# Testing mutations in a minibinder for an Embleya class I SAM-dependent methyltransferase

The target is a class I SAM-dependent methyltransferase from Embleya; the sequence shown may be one domain of it.

Target: MTKSMKPLKADPRLFDAFAGDYDRYAGLCDPLGEWLAGLELTGDRALDAGCGSGRHALALAGSYTEVLAADVSAPLIEVARIRRSHQRIRYEVASLTDVHDGEGFDLVLSMGTLHHLSDLGAALAHLKSLVRPGGEIVLVDNVATVPGATRRQYIAGAARELAHDLRRMRARDAWWLYRFRTGAVWLDHLMSDHYLTRAQYRDRYGEVFPGADFVDLSFATAMRWRRTIGPTAG

Starting binder: DKKEKEFAELFKIFEDILKELEKLLKESSGNNDPDDKKELKKIYKFFKFELVIIKHYFYPYIDDDDDDTFEFDFFFFIRFR

In silico complex, binder last:
Amino acid sequence: MTKSMKPLKADPRLFDAFAGDYDRYAGLCDPLGEWLAGLELTGDRALDAGCGSGRHALALAGSYTEVLAADVSAPLIEVARIRRSHQRIRYEVASLTDVHDGEGFDLVLSMGTLHHLSDLGAALAHLKSLVRPGGEIVLVDNVATVPGATRRQYIAGAARELAHDLRRMRARDAWWLYRFRTGAVWLDHLMSDHYLTRAQYRDRYGEVFPGADFVDLSFATAMRWRRTIGPTAG
Amino acid sequence: DKKEKEFAELFKIFEDILKELEKLLKESSGNNDPDDKKELKKIYKFFKFELVIIKHYFYPYIDDDDDDTFEFDFFFFIRFR
């Protein structure tokens, strides 16, 4: 009997449990957060579009005076409000395409979210419009390393990461990460998404952000772009 | 065969994990956390068992044979709670 023969019912407790597990996963494995910290970003107003459980929004609150953190997942925002409350952060349950702001932001950040969107071009244009003159946008997303990755390939990747994690953290935590990464919920999530290849990422984002800088980060690609200061329509 | 290549890769990775766990268990005298050593032993037993299962079902087909009757996907759906 295959696991796909039984439909899953929506259950608020299921979302609550997944949000907590996701938050633990994000705390144990955050190479994008390490990369972000190395950029030494600072300013006045920041947007974290797709903030999840708020880990990057909290880090930004250390170097920005205001942070707006938005995510469509009410369970994840609830975790963020409970665990990462900060006087500089406003958490909102909202789609990133519904964020509107007349002042704009010195930083627009989106990490691990945009691959879920049906109209990437419109989302990128919208986020670009939120960047202040002289501000920066930093976008990071997973990219496909091979077309049509299989469950076996994802499990092999999780096992490779386990060997690495056992050298860097407590064995209990490394094991928990392996079980999370090879669990049915997480694997089904990965198998249901469509990721751009690295080349497609550069092409699609480059069309919206001329002169952007691209950085390859293992299974992800990052894009950085700065809006020019002054009245030039860029 | 794409299945054969993926299976051989997974076999090798599991083998490498066992070797790394053996090293960590030998080195654990510098780690004063007995709970960590206990967890390492649990992880070791898990992969040792998985590798035995892989050898049993895959050994006749390691030599690039396309008549493999054992589905590797079936193997991955066996989970301990």
């Amino acid at each position: 009997m295959t696991k796909s023969m039984k439909p899953l019912k929506a259950d608020p407790r299921l979302f609550d449990a997944f949000a907590g597990d996701y938050d633990r996963y994000a705390g144990l494995c955050d190479p994008l957060g390490e990369w972000l910290a190395g950029l030494e970003l600072t300013g006045d107003r920041a947007l974290d579009a797709g903030c999840g459980s708020g880990r990057h929004a909290l880090a930004l609150a250390g170097s920005y005076t205001e942070v707006l953190a938005a995510d469509v997942s009410a369970p994840l925002i609830e975790v963020a409000r409970i665990r990462r409350s900060h006087q500089r952060i406003r958490y909102e349950v909202a789609s990133l395409t519904d964020v509107h702001d007349g002042e704009g932001f010195d930083l627009v950040l989106s990490m691990g979210t945009l691959h879920h969107l049906s109209d990437l071009g419109a989302a990128l244009a919208h986020l670009k419009s939120l960047v202040r003159p002289g501000g920066e946008i930093v976008l990071v997303d997973n990219v496909a390393t091979v077309p049509g990755a299989t469950r076996r390939q994802y499990i092999a990747g999780a096992a490779r990461e386990l060997a690495h994690d056992l050298r860097r953290m407590r064995a209990r935590d490394a094991w928990w990460l392996y079980r999370f990464r090879t669990g049915a919920v997480w694997l089904d999530h990965l198998m249901s998404d469509h990721y751009l290849t690295r080349a497609q990422y550069r092409d699609r984002y480059g069309e919206v952000f001329p002169g952007a800088d691209f950085v390859d980060l293992s299974f992800a690609t990052a894009m950085r772009w700065r809006r020019t200061i002054g009245p030039t329509a860029g | 065969d794409k299945k054969e290549k993926e299976f051989a890769e997974l076999f090798k990775i599991f083998e490498d994990i066992l070797k790394e766990l053996e090293k960590l268990l030998k080195e654990s005298s510098g780690n004063n956390d007995p709970d960590d050593k206990k967890e390492l032993k649990k992880i070791y037993k898990f992969f040792k068992f998985e590798l035995v299962i892989i050898k049993h079902y895959f050994y006749p087909y390691i030599d690039d044979d396309d008549d493999d009757t054992f589905e590797f996907d079936f193997f991955f759906f066996i989970r301990f709670r």

Every structure and every binding outcome described here is a computer prediction, not a laboratory measurement.

## 1. Ile17Val

This variant changes one residue in the binder's first helix, and it brings a predicted gain. Ile17 sits against the target's Ala159, and Val17 keeps that contact with a slightly smaller hydrophobic side chain. The pose shifts a little, and the binder's Phe14 now also reaches the target's Ile155. That added hydrophobic contact may be what helps, since the contact at position 17 itself hardly changes. Val17 is carried forward in the working design.

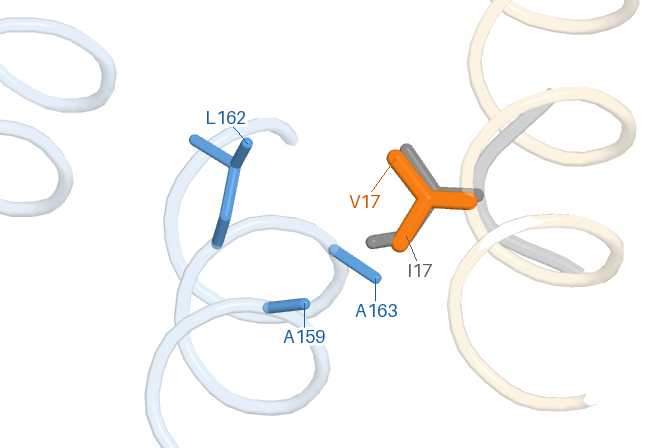
Ile17Val in close-up, with the old side chain in gray, the new one in orange, and the target's Ala159, Leu162 and Ala163 in blue. Each close-up shows one of several predicted models, with close polar atoms joined by dashes; a bond that most other predictions lack is treated as absent in the text.

## 2. Glu9Lys

Here a negative charge on the first helix becomes a positive one, and predicted binding stays about level with the working design. Glu9 has only a marginal contact with the target's Gln153. Lys9 ends up near the target's Arg160, which carries the same charge. Elsewhere, the binder's Phe76 gains contact with the target's Gly157 and Glu161, and Phe80 gains Leu32. Perhaps these contacts offset the repulsion between like charges. The mutation is not kept.

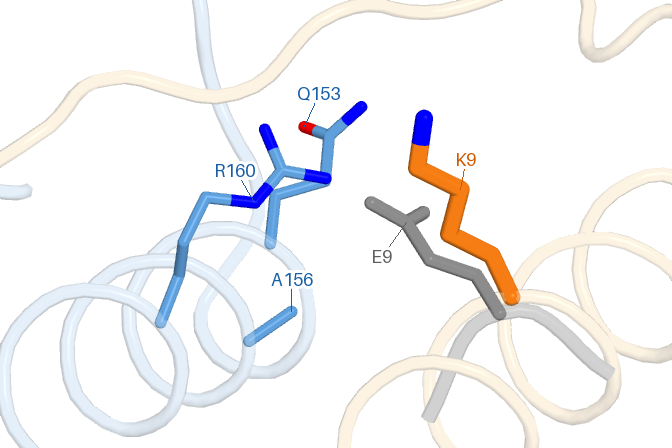
Glu9Lys in close-up, with the target's Gln153, Ala156 and Arg160.

## 3. Phe14Leu/Leu24Trp

Both mutations fall on the target-facing side of the first helix, and the pair is predicted to bind much more weakly. In the working design, Phe14 rests on the target's Ile155 and Ala159, while Leu24 covers Leu166 and the side chain of Arg167. For the variant, the calculation finds no binding pose it can trust, so there are no new contacts to interpret. Both changes alter the size and shape of a hydrophobic side chain, and the result can't say which one does the damage. The working design stays as it was.

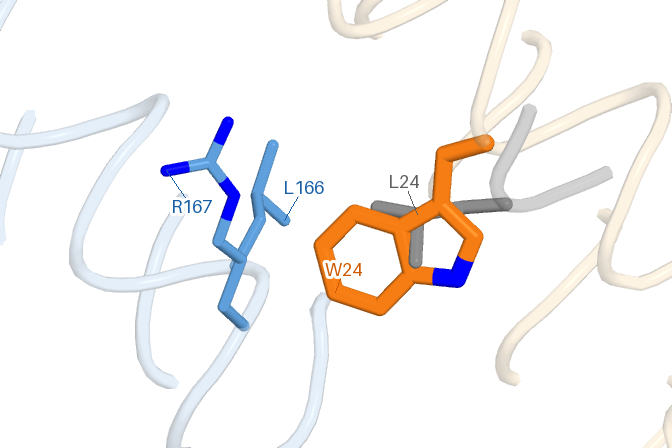
Leu24Trp in close-up, with the target's Leu166 and Arg167.

## 4. Leu40Ala/Phe75Tyr

One mutation trims a side chain in the second helix, the other adds a hydroxyl group in the loop near the end of the chain. Together they are disfavored by the calculation. Leu40 covers the target's Ala171, and Ala40 scarcely reaches it. Position 75 has no lasting contact with the target before or after. The pose moves: Val17 and Glu20 gain contacts, but Glu6 loses its hydrogen bond to the target's Thr150, and Phe7 comes away from Arg152. Lost hydrophobic surface at position 40 is a reasonable suspect, though the pair doesn't prove it. Neither mutation is kept.

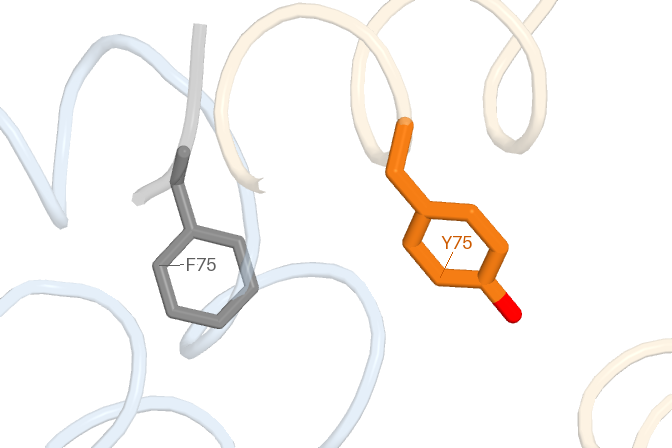
Phe75Tyr in close-up, with the old binder laid onto the new pose and no target residue close enough to be drawn.

## 5. Leu21Glu/Phe80Met

This pair puts a charge in the first helix and swaps an aromatic ring for a flexible chain in the end loop. A large predicted loss follows. Leu21 packs against the target's Leu166, a poor partner for a charged side chain, which may be part of the problem. Phe80 makes a hydrogen bond to the target's Tyr22 through its backbone, not its ring. The variant has no reliable predicted pose, so the fate of these contacts is unknown and the two effects can't be separated. The working design is unchanged.

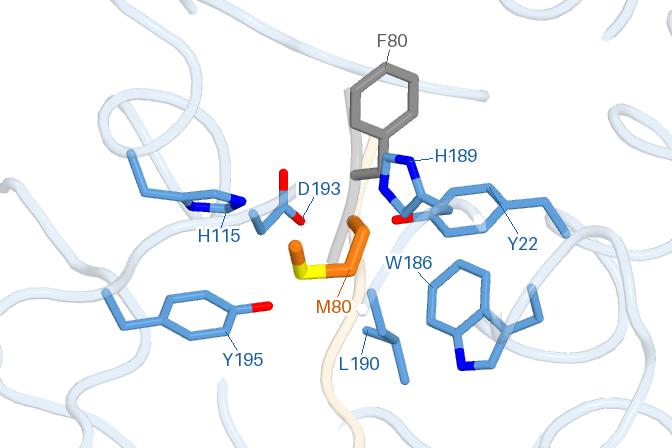
Phe80Met in close-up, with the target's Tyr22, His115, Trp186, His189, Leu190, Asp193 and Tyr195.

## 6. Asp36Ala

A single mutation in the second helix removes a polar side chain, and the variant is predicted to bind more weakly. The side chain of Asp36 hydrogen-bonds to the backbone of the target's Ala171 and also rests against that residue. Ala36 can't make the side-chain hydrogen bond and only grazes Ala171. New contacts from Lys3 to the target's Arg152 and from Phe46 to Tyr178 don't make up the difference. The lost hydrogen bond is the likeliest reason. Asp36 stays.

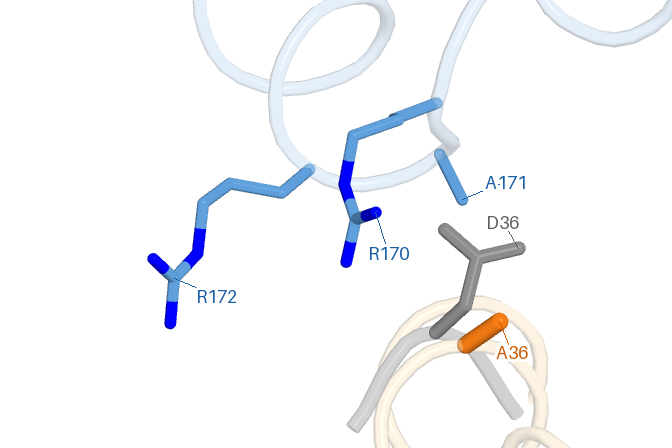
Asp36Ala in close-up, with the target's Arg170, Ala171 and Arg172.

## 7. Phe7Glu/Phe75Tyr

The first helix gains an acid, and Tyr75 returns in a new combination. This time the calculation favors the variant. Phe7 lies against the target's Arg152; Glu7 forms a salt bridge with it, while neighboring Glu6 gives up its own salt bridge to the same arginine. In the loop, Tyr75 now settles on the target's Ser218 and Phe219, where Phe75 had no steady partner. The binder's Arg79 also gains contacts with Tyr25, Trp186 and Leu190. The new loop contacts may contribute, but the gain belongs to the pair. Both mutations enter the working design.

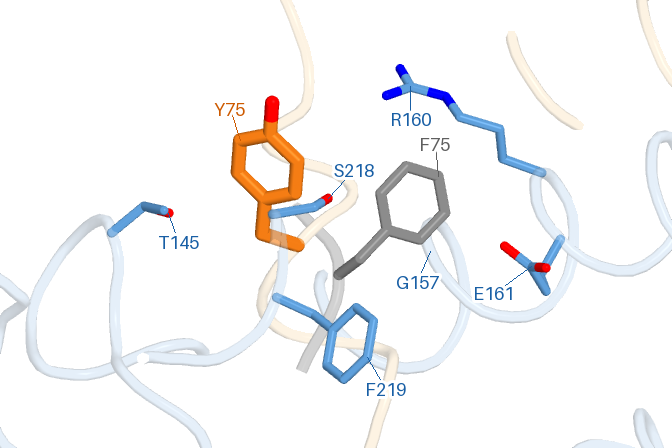
Phe75Tyr in close-up, with the target's Thr145, Gly157, Arg160, Glu161, Ser218 and Phe219.

## 8. Leu24Glu

Position 24 is tested alone, with a charged residue replacing a hydrophobic one, and the predicted loss is large. Leu24 packs on the target's Leu166 and Arg167. Glu24 barely meets either, despite carrying the opposite charge to Arg167. The binder's Glu27 also loses its salt bridge with that arginine, and Phe76 leaves the target's Tyr154. A likely reason is that a charged side chain is a poor substitute for leucine beside Leu166. Leu24 remains.

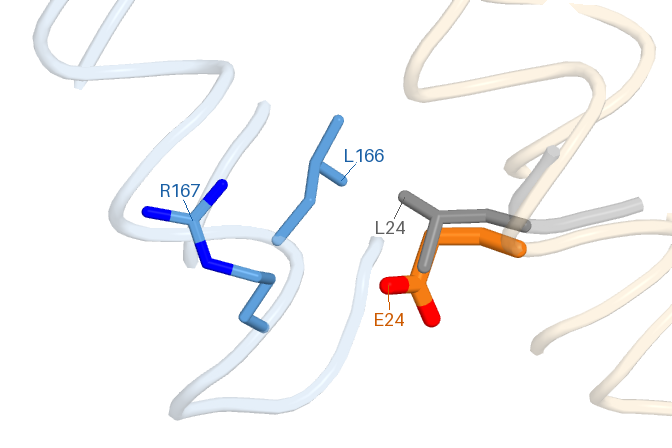
Leu24Glu in close-up, with the target's Leu166 and Arg167.

## 9. Tyr75Asn

This mutation takes the aromatic ring back out of the end loop, and it is predicted to weaken binding. Tyr75 lies on the target's Ser218 and Phe219. Asn75 keeps some contact with Phe219 and gains a hydrogen bond to Thr145, but Ser218 is lost. Nearby, Arg79 loses its contact with the target's Trp186 and its hydrogen bond to Tyr195, and Phe80 leaves Pro31. Asparagine probably offers too little surface to replace the ring, even with its new hydrogen bond. Tyr75 is retained.

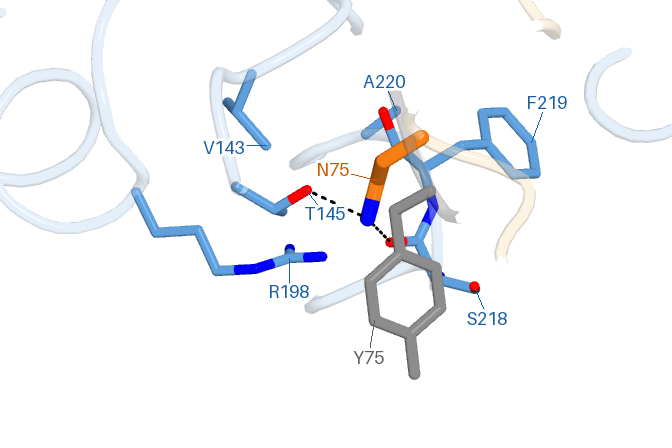
Tyr75Asn in close-up, with the target's Val143, Thr145, Arg198, Ser218, Phe219 and Ala220.

## 10. Phe47Leu/Asp73Thr

One mutation replaces a ring in the second helix, the other removes a charge from the end loop; the pair is strongly disfavored by the calculation. Phe47 touches the target's Leu162, Trp175 and Tyr178, whereas Leu47 holds on only to Trp175. Asp73 hydrogen-bonds to the target's Thr145, and Thr73 has no lasting contact at all. The pose shifts, and Glu27 loses its salt bridge with Arg167. Both sites lose contacts, so the blame can't be divided between them. The working design keeps Phe47 and Asp73.

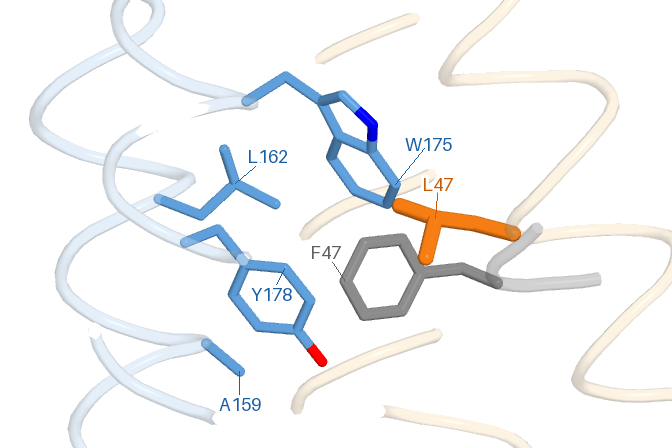
Phe47Leu in close-up, with the target's Ala159, Leu162, Trp175 and Tyr178.

## 11. Phe14Ser

Here Phe14 is replaced on its own by a small polar residue, and predicted binding falls sharply. The ring had covered the target's Ile155 and Ala159; Ser14 has no stable contact with the target. The pose moves, Leu24 and Glu27 both lose their contacts with Arg167, and Phe76 loses Tyr154. Serine is probably too small and too polar to fill the space beside these hydrophobic residues. Phe14 stays in place.

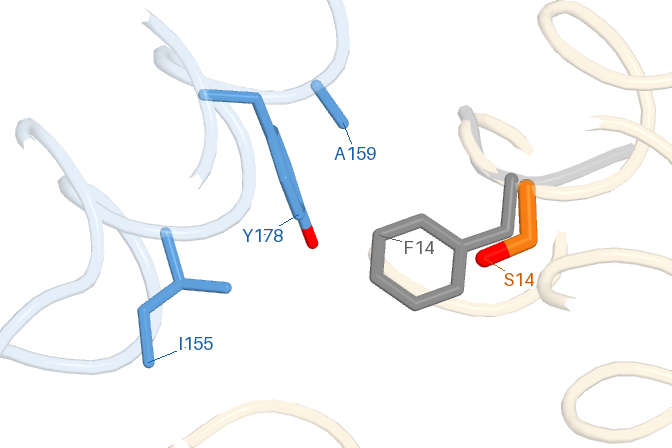
Phe14Ser in close-up, with the target's Ile155, Ala159 and Tyr178.

## 12. Glu39Thr/Phe76Leu

This variant removes a charge from the second helix and a ring from the end loop, and it is predicted to bind more tightly. Thr39 still rests on the target's Ala171 but no longer reaches Arg172. Phe76 had packed on Val146 and Tyr154; Leu76 leaves both and only brushes Phe219. Phe80 and Arg81 each lose a contact as well. The listed contacts mostly shrink, so they don't explain the gain, and neither mutation can claim it. Thr39 and Leu76 both join the working design.

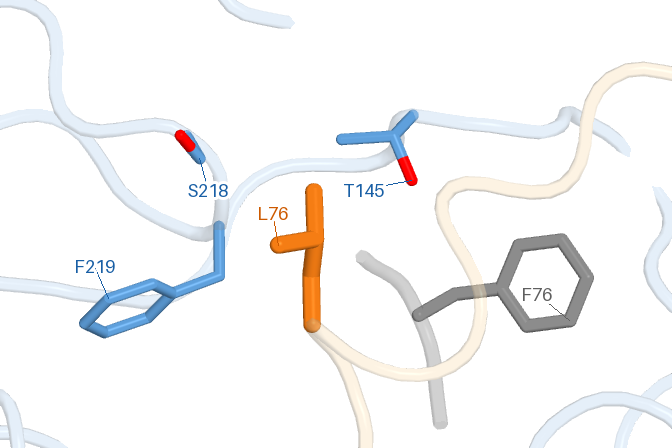
Phe76Leu in close-up, with the old binder laid onto the new pose and the target's Thr145, Ser218 and Phe219.

## 13. Ile13Val/Lys23Asp

Both mutations are in the first helix, and together they leave predicted binding essentially unchanged. Val13 touches the same target residues as Ile13: Ala156, Ala159 and Arg160. Lys23 has no steady partner, and Asp23 makes only slight contact with Arg167. The pose shifts, with Glu7 gaining contact with Arg152 and Phe47 losing Ala159. Valine is close enough to isoleucine in size and character that the preserved contacts are no surprise. The pair is not carried forward.

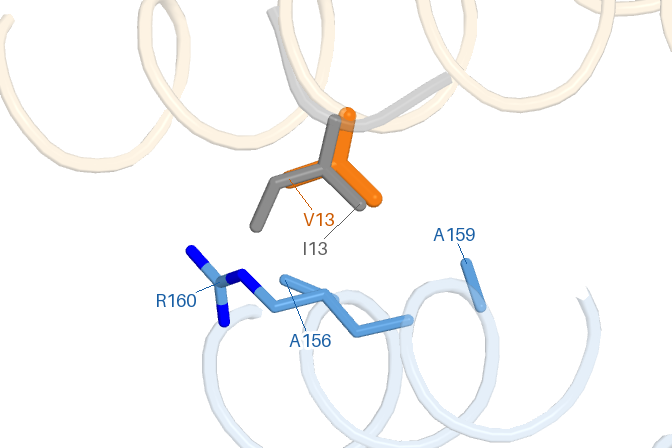
Ile13Val in close-up, with the target's Ala156, Ala159 and Arg160.

## 14. Glu27Ile/Phe77Val

A charge leaves the end of the first helix and a ring leaves the end loop, with a large predicted loss. At this stage position 27 has no steady contact with the target, either as Glu or as Ile. Phe77 does pack on the target's Tyr154, and the smaller Val77 loses that contact. After the pose shifts, Phe14 no longer touches Ile155 and Phe47 no longer touches Ala159. Losing the ring at position 77 may matter, but the pair leaves this open. Both original residues stay.

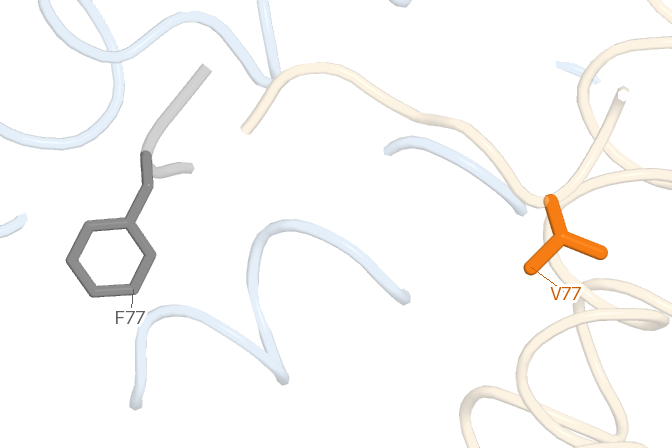
Phe77Val in close-up, with the old binder laid onto the new pose and no target residue close enough to be drawn.

## 15. Asp36Gln/Lys42Val

Two residues of the second helix change, both losing their charge, and the result is a predicted gain. Gln36 keeps what Asp36 had: a side-chain hydrogen bond to the backbone of the target's Ala171, plus packing on that residue. At position 42, lysine and valine alike make only faint contact with Trp175. The contacts are nearly identical before and after, so they show why the variant is tolerated but not why it improves. Gln36 and Val42 become part of the working design.

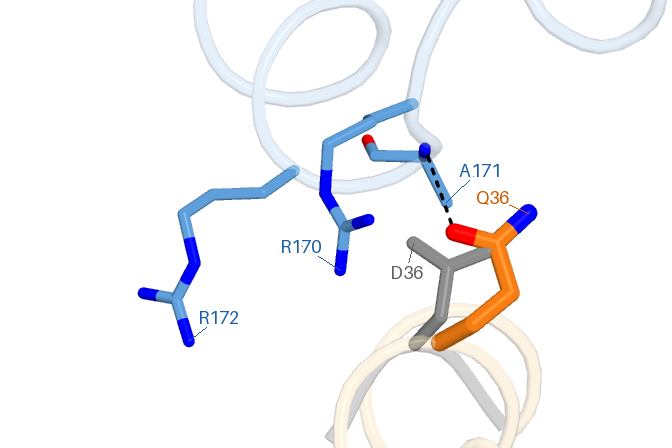
Asp36Gln in close-up, with the target's Arg170, Ala171 and Arg172.

## 16. Glu7Leu

The acid at position 7 gives way to a hydrophobic residue, and the calculation sees no real difference. Glu7 holds the target's Arg152 in a salt bridge. Leu7 merely packs on that arginine, while Glu6 next to it forms a salt bridge with Arg152 instead. That replacement charge pairing probably explains why so little changes. Glu7 is kept.

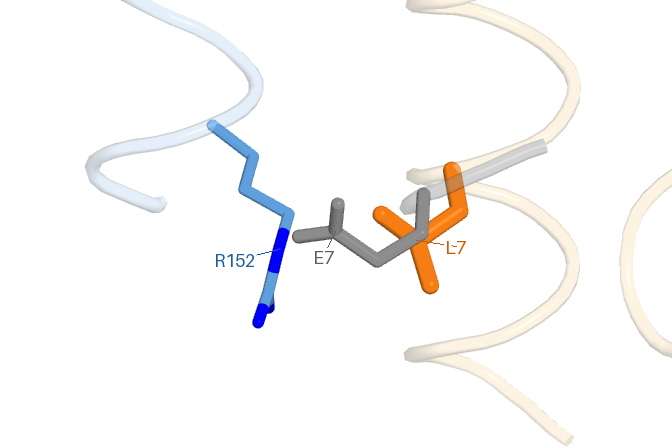
Glu7Leu in close-up, with the target's Arg152.

## 17. Ile43Gln/Arg79Tyr

The last pair makes a hydrophobic site in the second helix polar and replaces a charged loop residue with an aromatic one. It is predicted to bind far more weakly. Ile43 packs on the target's Trp175, a contact glutamine may serve less well. Arg79 touches Asn142, Leu190 and Tyr195, and its backbone hydrogen-bonds to Tyr25. No trustworthy pose emerges for the variant, so its contacts can't be compared, nor the two mutations told apart. The working design survives intact.

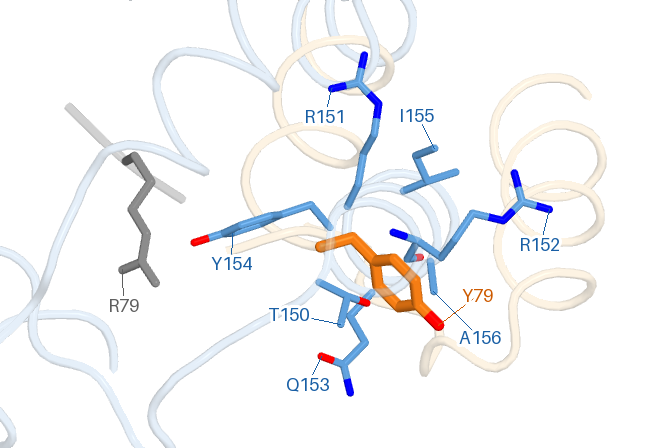
Arg79Tyr in close-up, with the variant laid onto the earlier design's pose and the target's Thr150, Arg151, Arg152, Gln153, Tyr154, Ile155 and Ala156.

## The best design

The best design overall is the one reached with Asp36Gln/Lys42Val. It differs from the start by Phe7Glu, Ile17Val, Asp36Gln, Glu39Thr, Lys42Val, Phe75Tyr and Phe76Leu, and its predicted improvement over the start is large.

Final binder: DKKEKEEAELFKIFEDVLKELEKLLKESSGNNDPDQKKTLKVIYKFFKFELVIIKHYFYPYIDDDDDDTFEFDFYLFIRFR

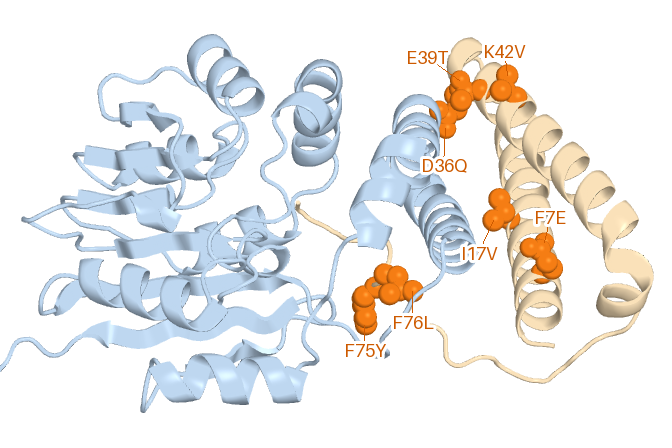
The whole final complex, with the target in pale blue, the binder in pale orange, and the side chains that differ from the start as orange spheres.

## What this target wants from a binder

The predictions favor a first helix with a continuous hydrophobic face. Phe14 and Leu24 have the clearest support: Ser14 and Glu24 each cause a large predicted loss on their own. Leu21 lies on the same face, but its only test came alongside a change at Phe80. Positions 13 and 17 appear to accept valine, the first tested only in a pair.

Around that face, acids suit the target's arginines. Glu7 or Glu6 can pair with Arg152, Glu20 and Glu27 with Arg167, and Asp33 with Arg170. Not every charge is critical: Leu7 and Lys9 each leave predicted binding about level.

On the second helix, position 36 wants a side chain that can hydrogen-bond to the backbone of Ala171. Asp and Gln both do so, while Ala is disfavored. Leu40, Ile43 and Phe47 supply hydrophobic contact with Ala171, Trp175 and Tyr178 among others, and changes there did badly, though always in pairs.

In the end loop, Tyr75 is favored over Asn75. Asp73, Phe77, Arg79 and Phe80 look worth keeping, again on evidence from pairs only. Leu76 is acceptable, for reasons the contacts don't reveal.

What to avoid, as far as these predictions go, is a charged or small polar side chain facing Ile155, Ala159 or Leu166, and the loss of the hydrogen bond at position 36. A single new hydrogen bond may not repay lost packing, as Asn75 suggests.